Researcher: How does a small helical protein grip a surface where exposed aromatic and aliphatic side chains lie among lysines and arginines? The target is a DUF4442 domain-containing protein from Flavobacteriales.

Target sequence: MLNQLFYRSLEAAKQGKVFWLNAVFKRILPFNAPHGIRVLSFNDNEVRVTLPDRRVNRNHLKGTHACAIATACEFCSGLAVLAQFDMKDYRLIMNRLEVDYLRRPSKGACVAKADISPNLREEVQELVDESADGAARFVMPSMLLDASGKEVARATVHWQVKPWTKVKYKPTT

Starting minibinder: QELSVEEIIEENKRQAKESYEEALEKAKKKGNPIAIAFAEYAYAYAVNNDEYPDKFDISEEEFDEVLELFLQ

The two are predicted to dock like this:
């Protein structure tokens, strides 16, 4: 499924048409799809992702499940990296996920957001060039806003980006 | 002016409906029942808070053919 059509759906999303990217993600992300986690915007400057106020996303206290929050933030962060780096050329792996839960979300859907530094691609390439093993290690933060617009969680997401030319054990296909 | 969280989500739903209607018209013009079902599948996800397992079972080749039609 990570074929040229997936990348064309990413290109369409950058032009404001996230509908097809979400259709692809519903099929290829069985972990996210039942939770209704969907892309709202995806471009070179920002990523926005919804976390709907659904029963499957609630904990036993009728609050928002901490792991549903973490998933929305991690997905948002990973898409922000993907906006700058093509998985055809780079292996992208999450090494660490840290989430600060700042307050209970109000009733209603939440939105995860990540803002993309215009220098991100250049900075990551420098890290690749400087590293002994060819891997850039960096943070792409994201946050969750509740329906009232308040920051309810903050994610620090640690990524490793490594050119496939530097990967020792490549997938056979 | 900045959009509220609610306004961002409602705008996304409006755009999803517009995309769905365009896709449905194209699929019906081609007489492609799989493309019609795919457009409905994508729209249900975009707006209907789909909490159930995915019931739209087509091959990867069929999925790619339909997606190709809509991304032209």
């Amino acid at each position: 499924m990570l074929n040229q059509l997936f990348y064309r759906s990413l290109e369409a999303a950058k032009q404001g048409k996230v509908f097809w990217l979400n259709a692809v993600f519903k099929r290829i992300l069985p972990f996210n799809a039942p939770h209704g986690i969907r892309v709202l915007s995806f471009n070179d400057n920002e990523v926005r992702v919804t976390l709907p106020d659904r029963r499957v996303n609630r904990n036993h206290l009728k609050g928002t499940h901490a792991c549903a929050i973490a998933t929305a933030c991690e997905f948002c962060s990973g898409l922000a990296v993907l906006a700058q780096f093509d998985m055809k050329d780079y292996r992208l792996i999450m090494n660490r996920l840290e989430v600060d839960y700042l307050r209970r979300p109000s009733k209603g859907a939440c939105v995860a957001k990540a803002d993309i530094s215009p220098n991100l691609r250049e900075e990551v390439q420098e890290l690749v060039d400087e590293s002994a093993d060819g891997a850039a290690r960096f943070v792409m933060p994201s946050m969750l806003l509740d329906a009232s617009g308040k920051e309810v969680a903050r994610a620090t997401v640690h990524w490793q980006v490594k050119p496939w030319t530097k990967v020792k054990y490549k997938p056979t296909t | 002016q900045e959009l509220s969280v609610e306004e961002i989500i409602e705008e996304n739903k409006r755009q999803a409906k517009e995309s769905y209607e365009e896709a449905l018209e194209k699929a019906k013009k081609k007489g492609n029942p799989i493309a019609i079902a795919f457009a409905e599948y994508a729209y249900a996800y975009a707006v209907n808070n789909d909490e159930y397992p995915d019931k739209f079972d087509i091959s990867e080749e069929e999925f790619d053919e339909v997606l190709e039609l809509f991304l032209q």

Modeller: All structures and binding effects here are computed predictions, not experimental findings. The binder's first helix runs from target Val111 and Leu40 to Phe19 and Trp20. Its second covers those two rings and reaches target Lys26 and Arg38, while its third meets target Leu5, Arg8 and Arg27.

Researcher: Does Ala39→Gln, in the binder's second helix, strengthen or weaken the complex?

Modeller: It is predicted to weaken it greatly. Alanine grazes target Phe19, whereas glutamine finds no steady partner. Hydrogen bonds appear elsewhere, but binder Ala16 and Tyr43 both lose Phe19, suggesting that the longer side chain disturbs the fit around that ring.

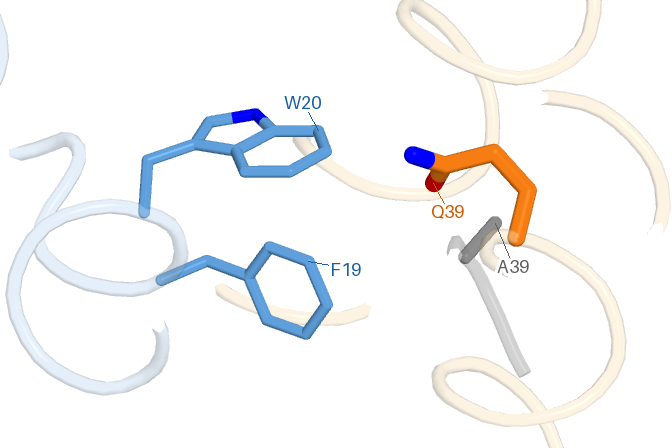
Ala39→Gln beside target Phe19 and Trp20, with the old side chain gray, the new one orange and target residues blue. The close-ups each come from a single predicted structure, whose polar contacts are dashed; the text goes by what most predictions agree on, which may be fewer bonds.

Researcher: Does Tyr45→Phe, in the same helix, make a weaker binder?

Modeller: A stronger one, by prediction, and it becomes the running best. The ring keeps target Asn22, Lys26, Ala33 and Arg38 and adds Gly36, while binder Asn48 and Asp50 reach target Arg54. Shedding the hydroxyl may let the ring settle with less cost in lost hydration.

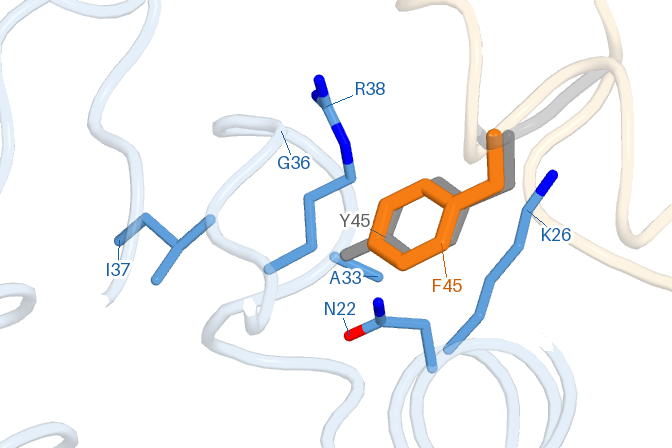
Tyr45→Phe among target Asn22, Lys26, Gly36 and Arg38.

Researcher: Does Ser19→Lys + Pro53→Arg + Phe63→Ile lose or gain affinity against the running best?

Modeller: It loses much predicted affinity. Binder Lys19 still meets target Phe19, and Arg53, in the binder's loop, has no lasting partner. In the third helix, Ile63 keeps target Arg27 but gives up Met1 and Val24. Both reduced packing and added positive charge near a basic surface could contribute.

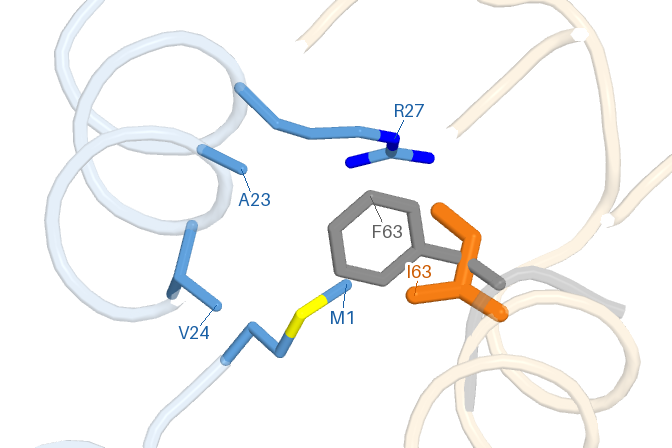
Phe63→Ile near target Met1, Val24 and Arg27.

Researcher: What does Ala23→Met, in the first helix, do to the complex?

Modeller: It sharply weakens the modelled complex. Methionine touches target Phe19 as well as Trp20, but binder Phe38 loses Trp20 and binder Tyr43 loses Phe19. Alanine probably leaves room that these neighbours need.

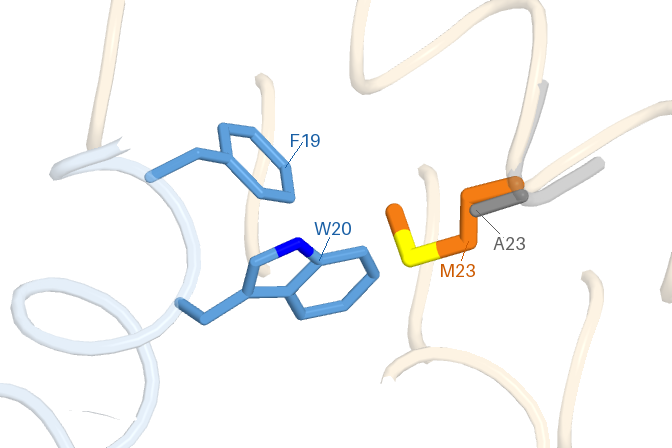
Ala23→Met beside target Phe19 and Trp20.

Researcher: Is Val5→Thr + Phe45→Asp + Asp64→Glu a weaker binder?

Modeller: Yes, it is predicted to be weaker. Binder Asp45 trades broad ring packing for salt bridges with target Lys26 and Arg38. Binder Thr5 loses target Ala147, and Glu64 shifts from target Asn3 and Leu5 to Met1 and Leu2. The new charge pairs apparently cannot repay the combined losses.

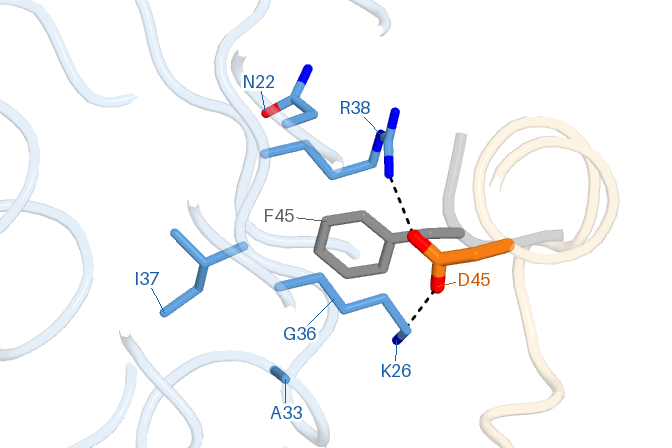
Phe45→Asp near target Asn22, Lys26 and Arg38.

Researcher: Does Asp50→Val + Tyr52→Asn + Glu68→Asp gain or lose affinity?

Modeller: Neither, by prediction, so the running best stays. In the binder's loop, Val50 replaces a salt bridge to target Arg54 with packing, and position 52 remains unengaged. Binder Asp68 keeps target Leu5 and pairs with Arg8, so the changes may cancel.

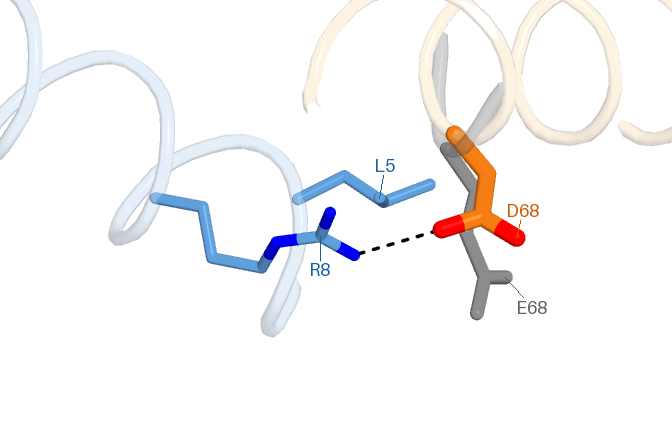
Glu68→Asp beside target Leu5 and Arg8.

Researcher: Does Glu21→Asp + Asn48→Gly strengthen or weaken the complex?

Modeller: It strengthens the predicted complex, and both mutations carry forward. Binder position 21 has no steady target contact either way. Glycine gives up packing against target Pro52 and Arg54, but binder Asp50 gains a salt bridge to target Lys26, and Tyr52 meets target Pro34. Glycine may let the loop rearrange, though neither mutation is isolated.

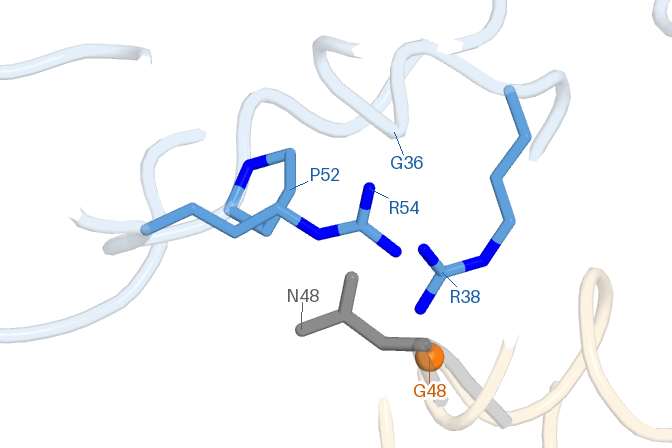
Asn48→Gly near target Arg38, Pro52 and Arg54.

Researcher: Does Ser4→Thr, just before the first helix, make the binder weaker?

Modeller: Yes, weaker in the prediction. Neither side chain holds the target. The distant binder loop exchanges target Lys26 and Pro34 for more contact with Arg54, but the local contacts do not explain the result.

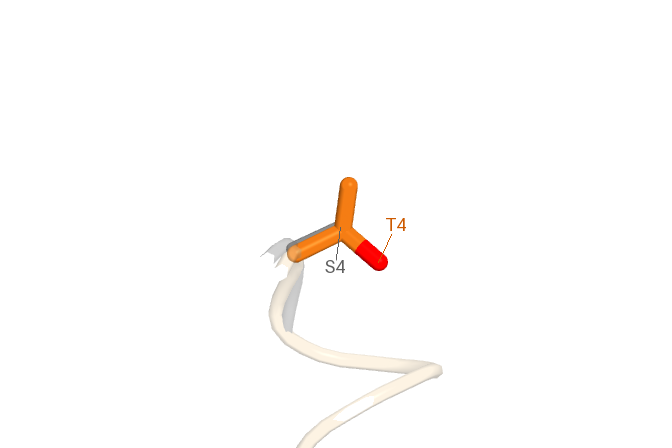
Ser4→Thr, with no target residue close enough to draw.

Researcher: Does Val5→Pro lose or gain affinity?

Modeller: It loses predicted affinity. At the start of the first helix, proline keeps target Val111 and swaps Ala147 for Leu145 and Gly149. Binder Ile9 gains target Leu40, while Tyr52 loses target Pro34. These exchanges offer no clear cause.

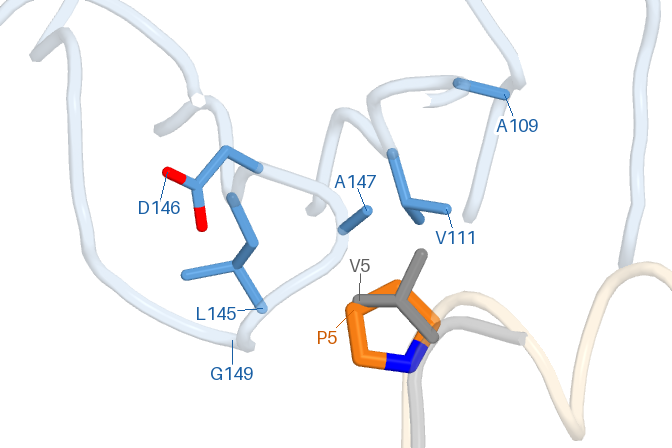
Val5→Pro near target Val111, Leu145, Ala147 and Gly149.

Researcher: Is the complex stronger or weaker with Gly48→Glu?

Modeller: Weaker, as modelled. Where glycine only brushes the surface, glutamate meets target Pro52 and forms a salt bridge with Arg38. However, the loop releases target Lys26 and Pro34, and binder Tyr20 loses target Phe19. Loop shape may matter more here than a direct contact.

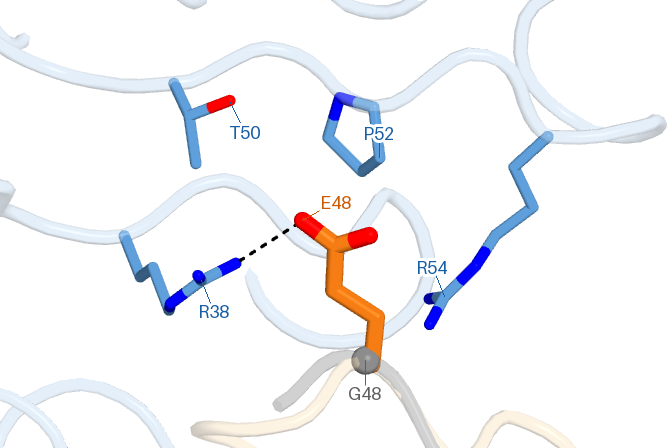
Gly48→Glu near target Arg38, Pro52 and Arg54.

Researcher: Does Phe45→Gly + Val47→Ile + Phe63→Trp make a weaker binder?

Modeller: Yes, far weaker by prediction. Glycine removes the ring's packing around target Asn22, Lys26 and Arg38 and may loosen the second helix, where Ile47 finds no partner. Binder Trp63 retains target Arg27 but loses Met1 and Val24 despite its size. The blame cannot be divided among them.

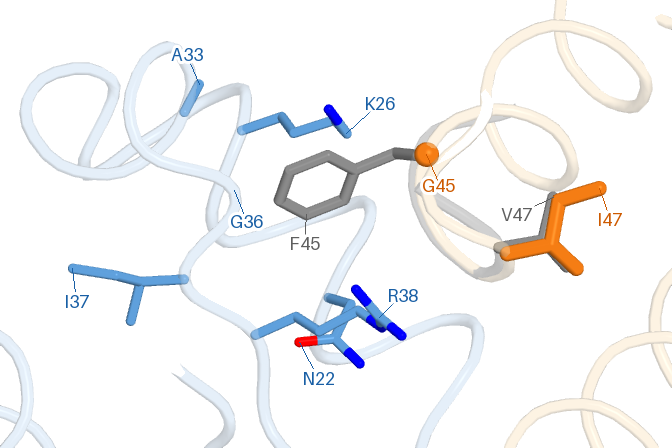
Phe45→Gly + Val47→Ile near target Asn22, Lys26 and Arg38.

Researcher: Does Val5→Pro + Ser19→Ile + Glu60→Asp lose or gain affinity?

Modeller: It gains predicted affinity and becomes the running best. Binder Ile19 covers target Lys17, Phe19 and Trp20, where serine meets only Phe19. Binder Asp60 turns a glancing contact with target Arg27 into a salt bridge and touches Met1. Proline again reaches target Leu145 and Gly149. Since it is unfavorable alone, the benefit probably comes from the added nonpolar cover, the charge pair or both.

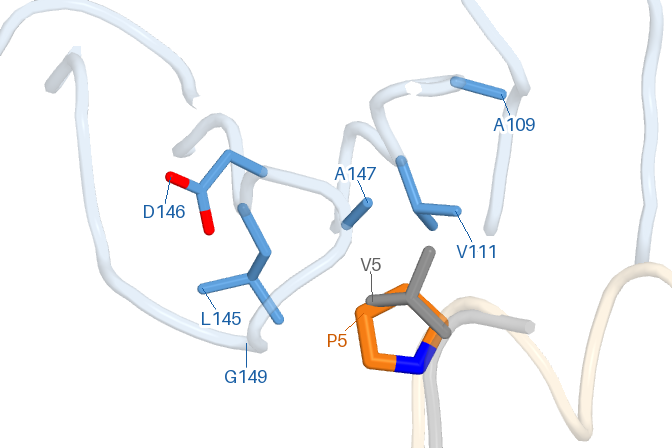
Val5→Pro beside target Val111, Leu145 and Gly149.

Researcher: Does Asn12→Asp + Phe45→Leu strengthen or weaken the complex?

Modeller: It weakens the computed complex. Binder Asp12 trades a hydrogen bond to the backbone of target Leu40 for a salt bridge with Arg38. Binder Leu45 keeps only target Lys26, suggesting that a branched side chain cannot span the patch as a flat ring does.

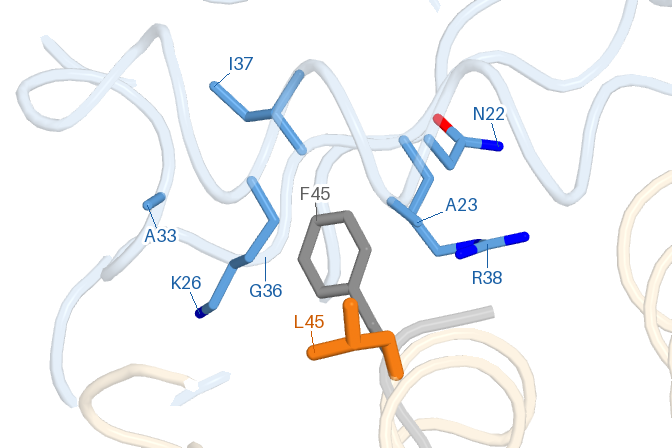
Phe45→Leu among target Asn22, Lys26, Gly36 and Arg38.

Researcher: Is the binder weaker with Ile9→Phe, in the first helix?

Modeller: Yes, it is expected to be. The ring adds target Thr50 and Ala109 to Leu40 and Val111, but binder Pro5 loses target Leu145, and the loop loses target Lys26 and Pro34. The extra bulk may shift how the binder sits.

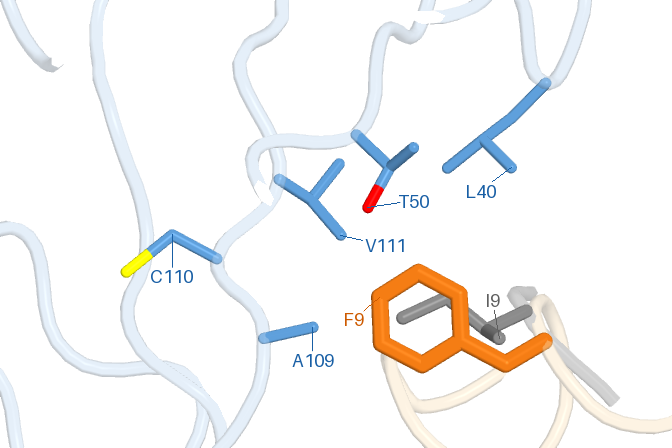
Ile9→Phe near target Leu40, Thr50, Ala109 and Val111.

Researcher: Which way does affinity move with Ile8→Val + Phe45→Tyr + Phe63→Ile?

Modeller: Predicted affinity falls steeply. Binder Val8 keeps target Leu40 and adds Arg48, and Tyr45 adds hydrogen bonds to target Ile37 and Arg38. Yet binder Ile63 again loses target Met1 and Val24. That loss and the reversal of a favorable mutation at position 45 are both plausible causes.

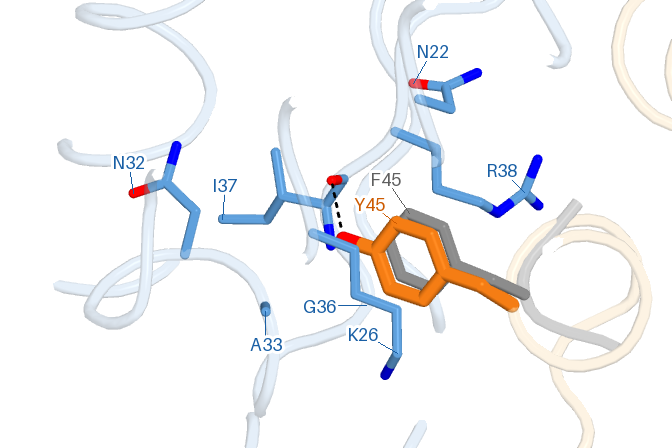
Phe45→Tyr near target Lys26, Ile37 and Arg38.

Researcher: Does Asp60→Asn + Glu68→Phe + Phe70→Tyr, all in the third helix, strengthen or weaken the complex?

Modeller: It weakens it in the prediction. Binder Asn60 loses target Met1 and reduces the Arg27 salt bridge to a hydrogen bond. Binder Phe68 adds target Arg8 to Leu5, and Tyr70 stays on target Trp20. Removing two acids near target arginines may be the cost.

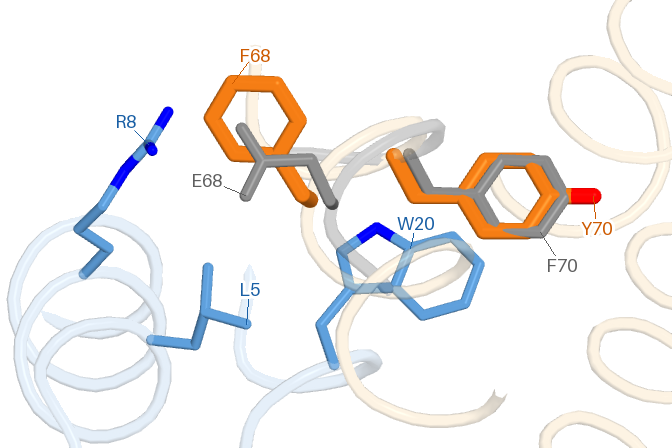
Glu68→Phe + Phe70→Tyr near target Leu5, Arg8 and Trp20.

Researcher: Does Ala23→Arg + Asp64→Glu make a weaker binder?

Modeller: Yes, much weaker as modelled. Arginine still meets target Trp20, but binder Tyr20 loses target Phe19. Binder Glu64 moves its hydrogen bond from target Asn3 to the Leu2 backbone. Crowding at position 23 would fit the methionine result, though either mutation could contribute.

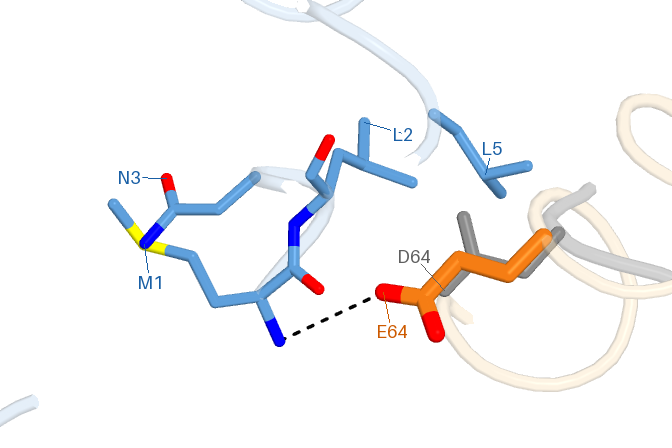
Asp64→Glu near target Met1, Leu2, Asn3 and Leu5.

Researcher: Does Gln72→Asn lose or gain affinity?

Modeller: Predicted affinity is about the same, and the mutation is not kept. Asparagine forms a hydrogen bond with target Arg8, which glutamine only skims. At the binder's terminus, mobility and competing water may make that bond worth little.

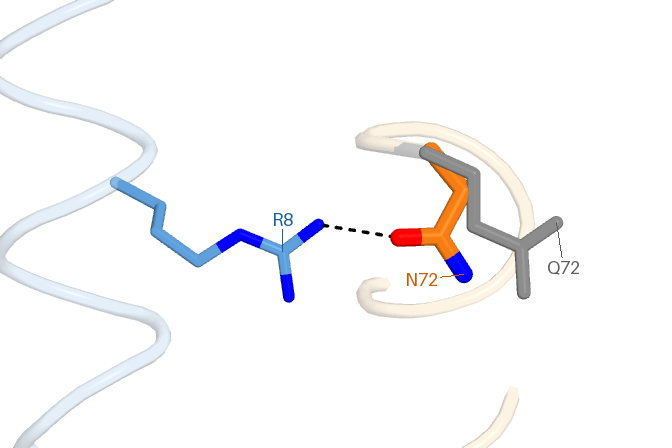
Gln72→Asn beside target Arg8.

Researcher: Which design is best overall?

Modeller: The one carrying Val5→Pro + Ser19→Ile + Glu21→Asp + Tyr45→Phe + Asn48→Gly + Glu60→Asp. It is predicted to bind far better than the start, with a confidently modelled interface.

Its sequence: QELSPEEIIEENKRQAKEIYDEALEKAKKKGNPIAIAFAEYAYAFAVGNDEYPDKFDISDEEFDEVLELFLQ

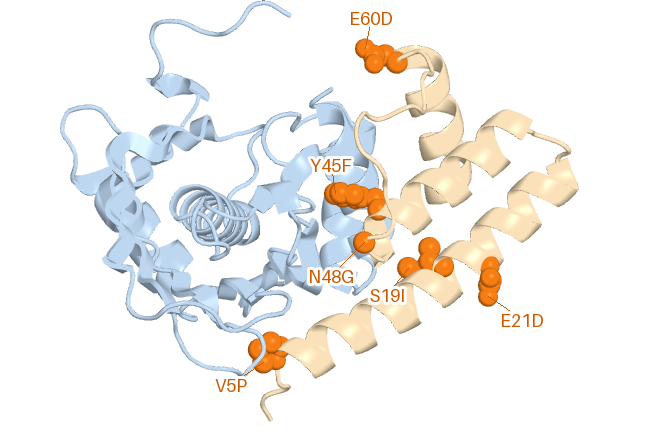
The final complex, with the target pale blue, the binder pale orange and side chains that differ from the start as orange spheres.

Researcher: What does this target want from a binder?

Modeller: The predictions favor a close nonpolar fit around target Phe19 and Trp20, built from binder Ile19, Phe38, Tyr43, Leu67 and Phe70, with small alanines at 23 and 39. They favor phenylalanine at binder position 45, isoleucine over phenylalanine at 9, and glycine at 48. On evidence from combined mutations only, they also favor binder Phe63 against target Met1 and Val24, and binder Asp60 opposite target Arg27.

They argue against bulk at those alanines, against replacing the rings at 45 and 63, and against adding a salt bridge or a larger side chain at the expense of neighbouring contacts.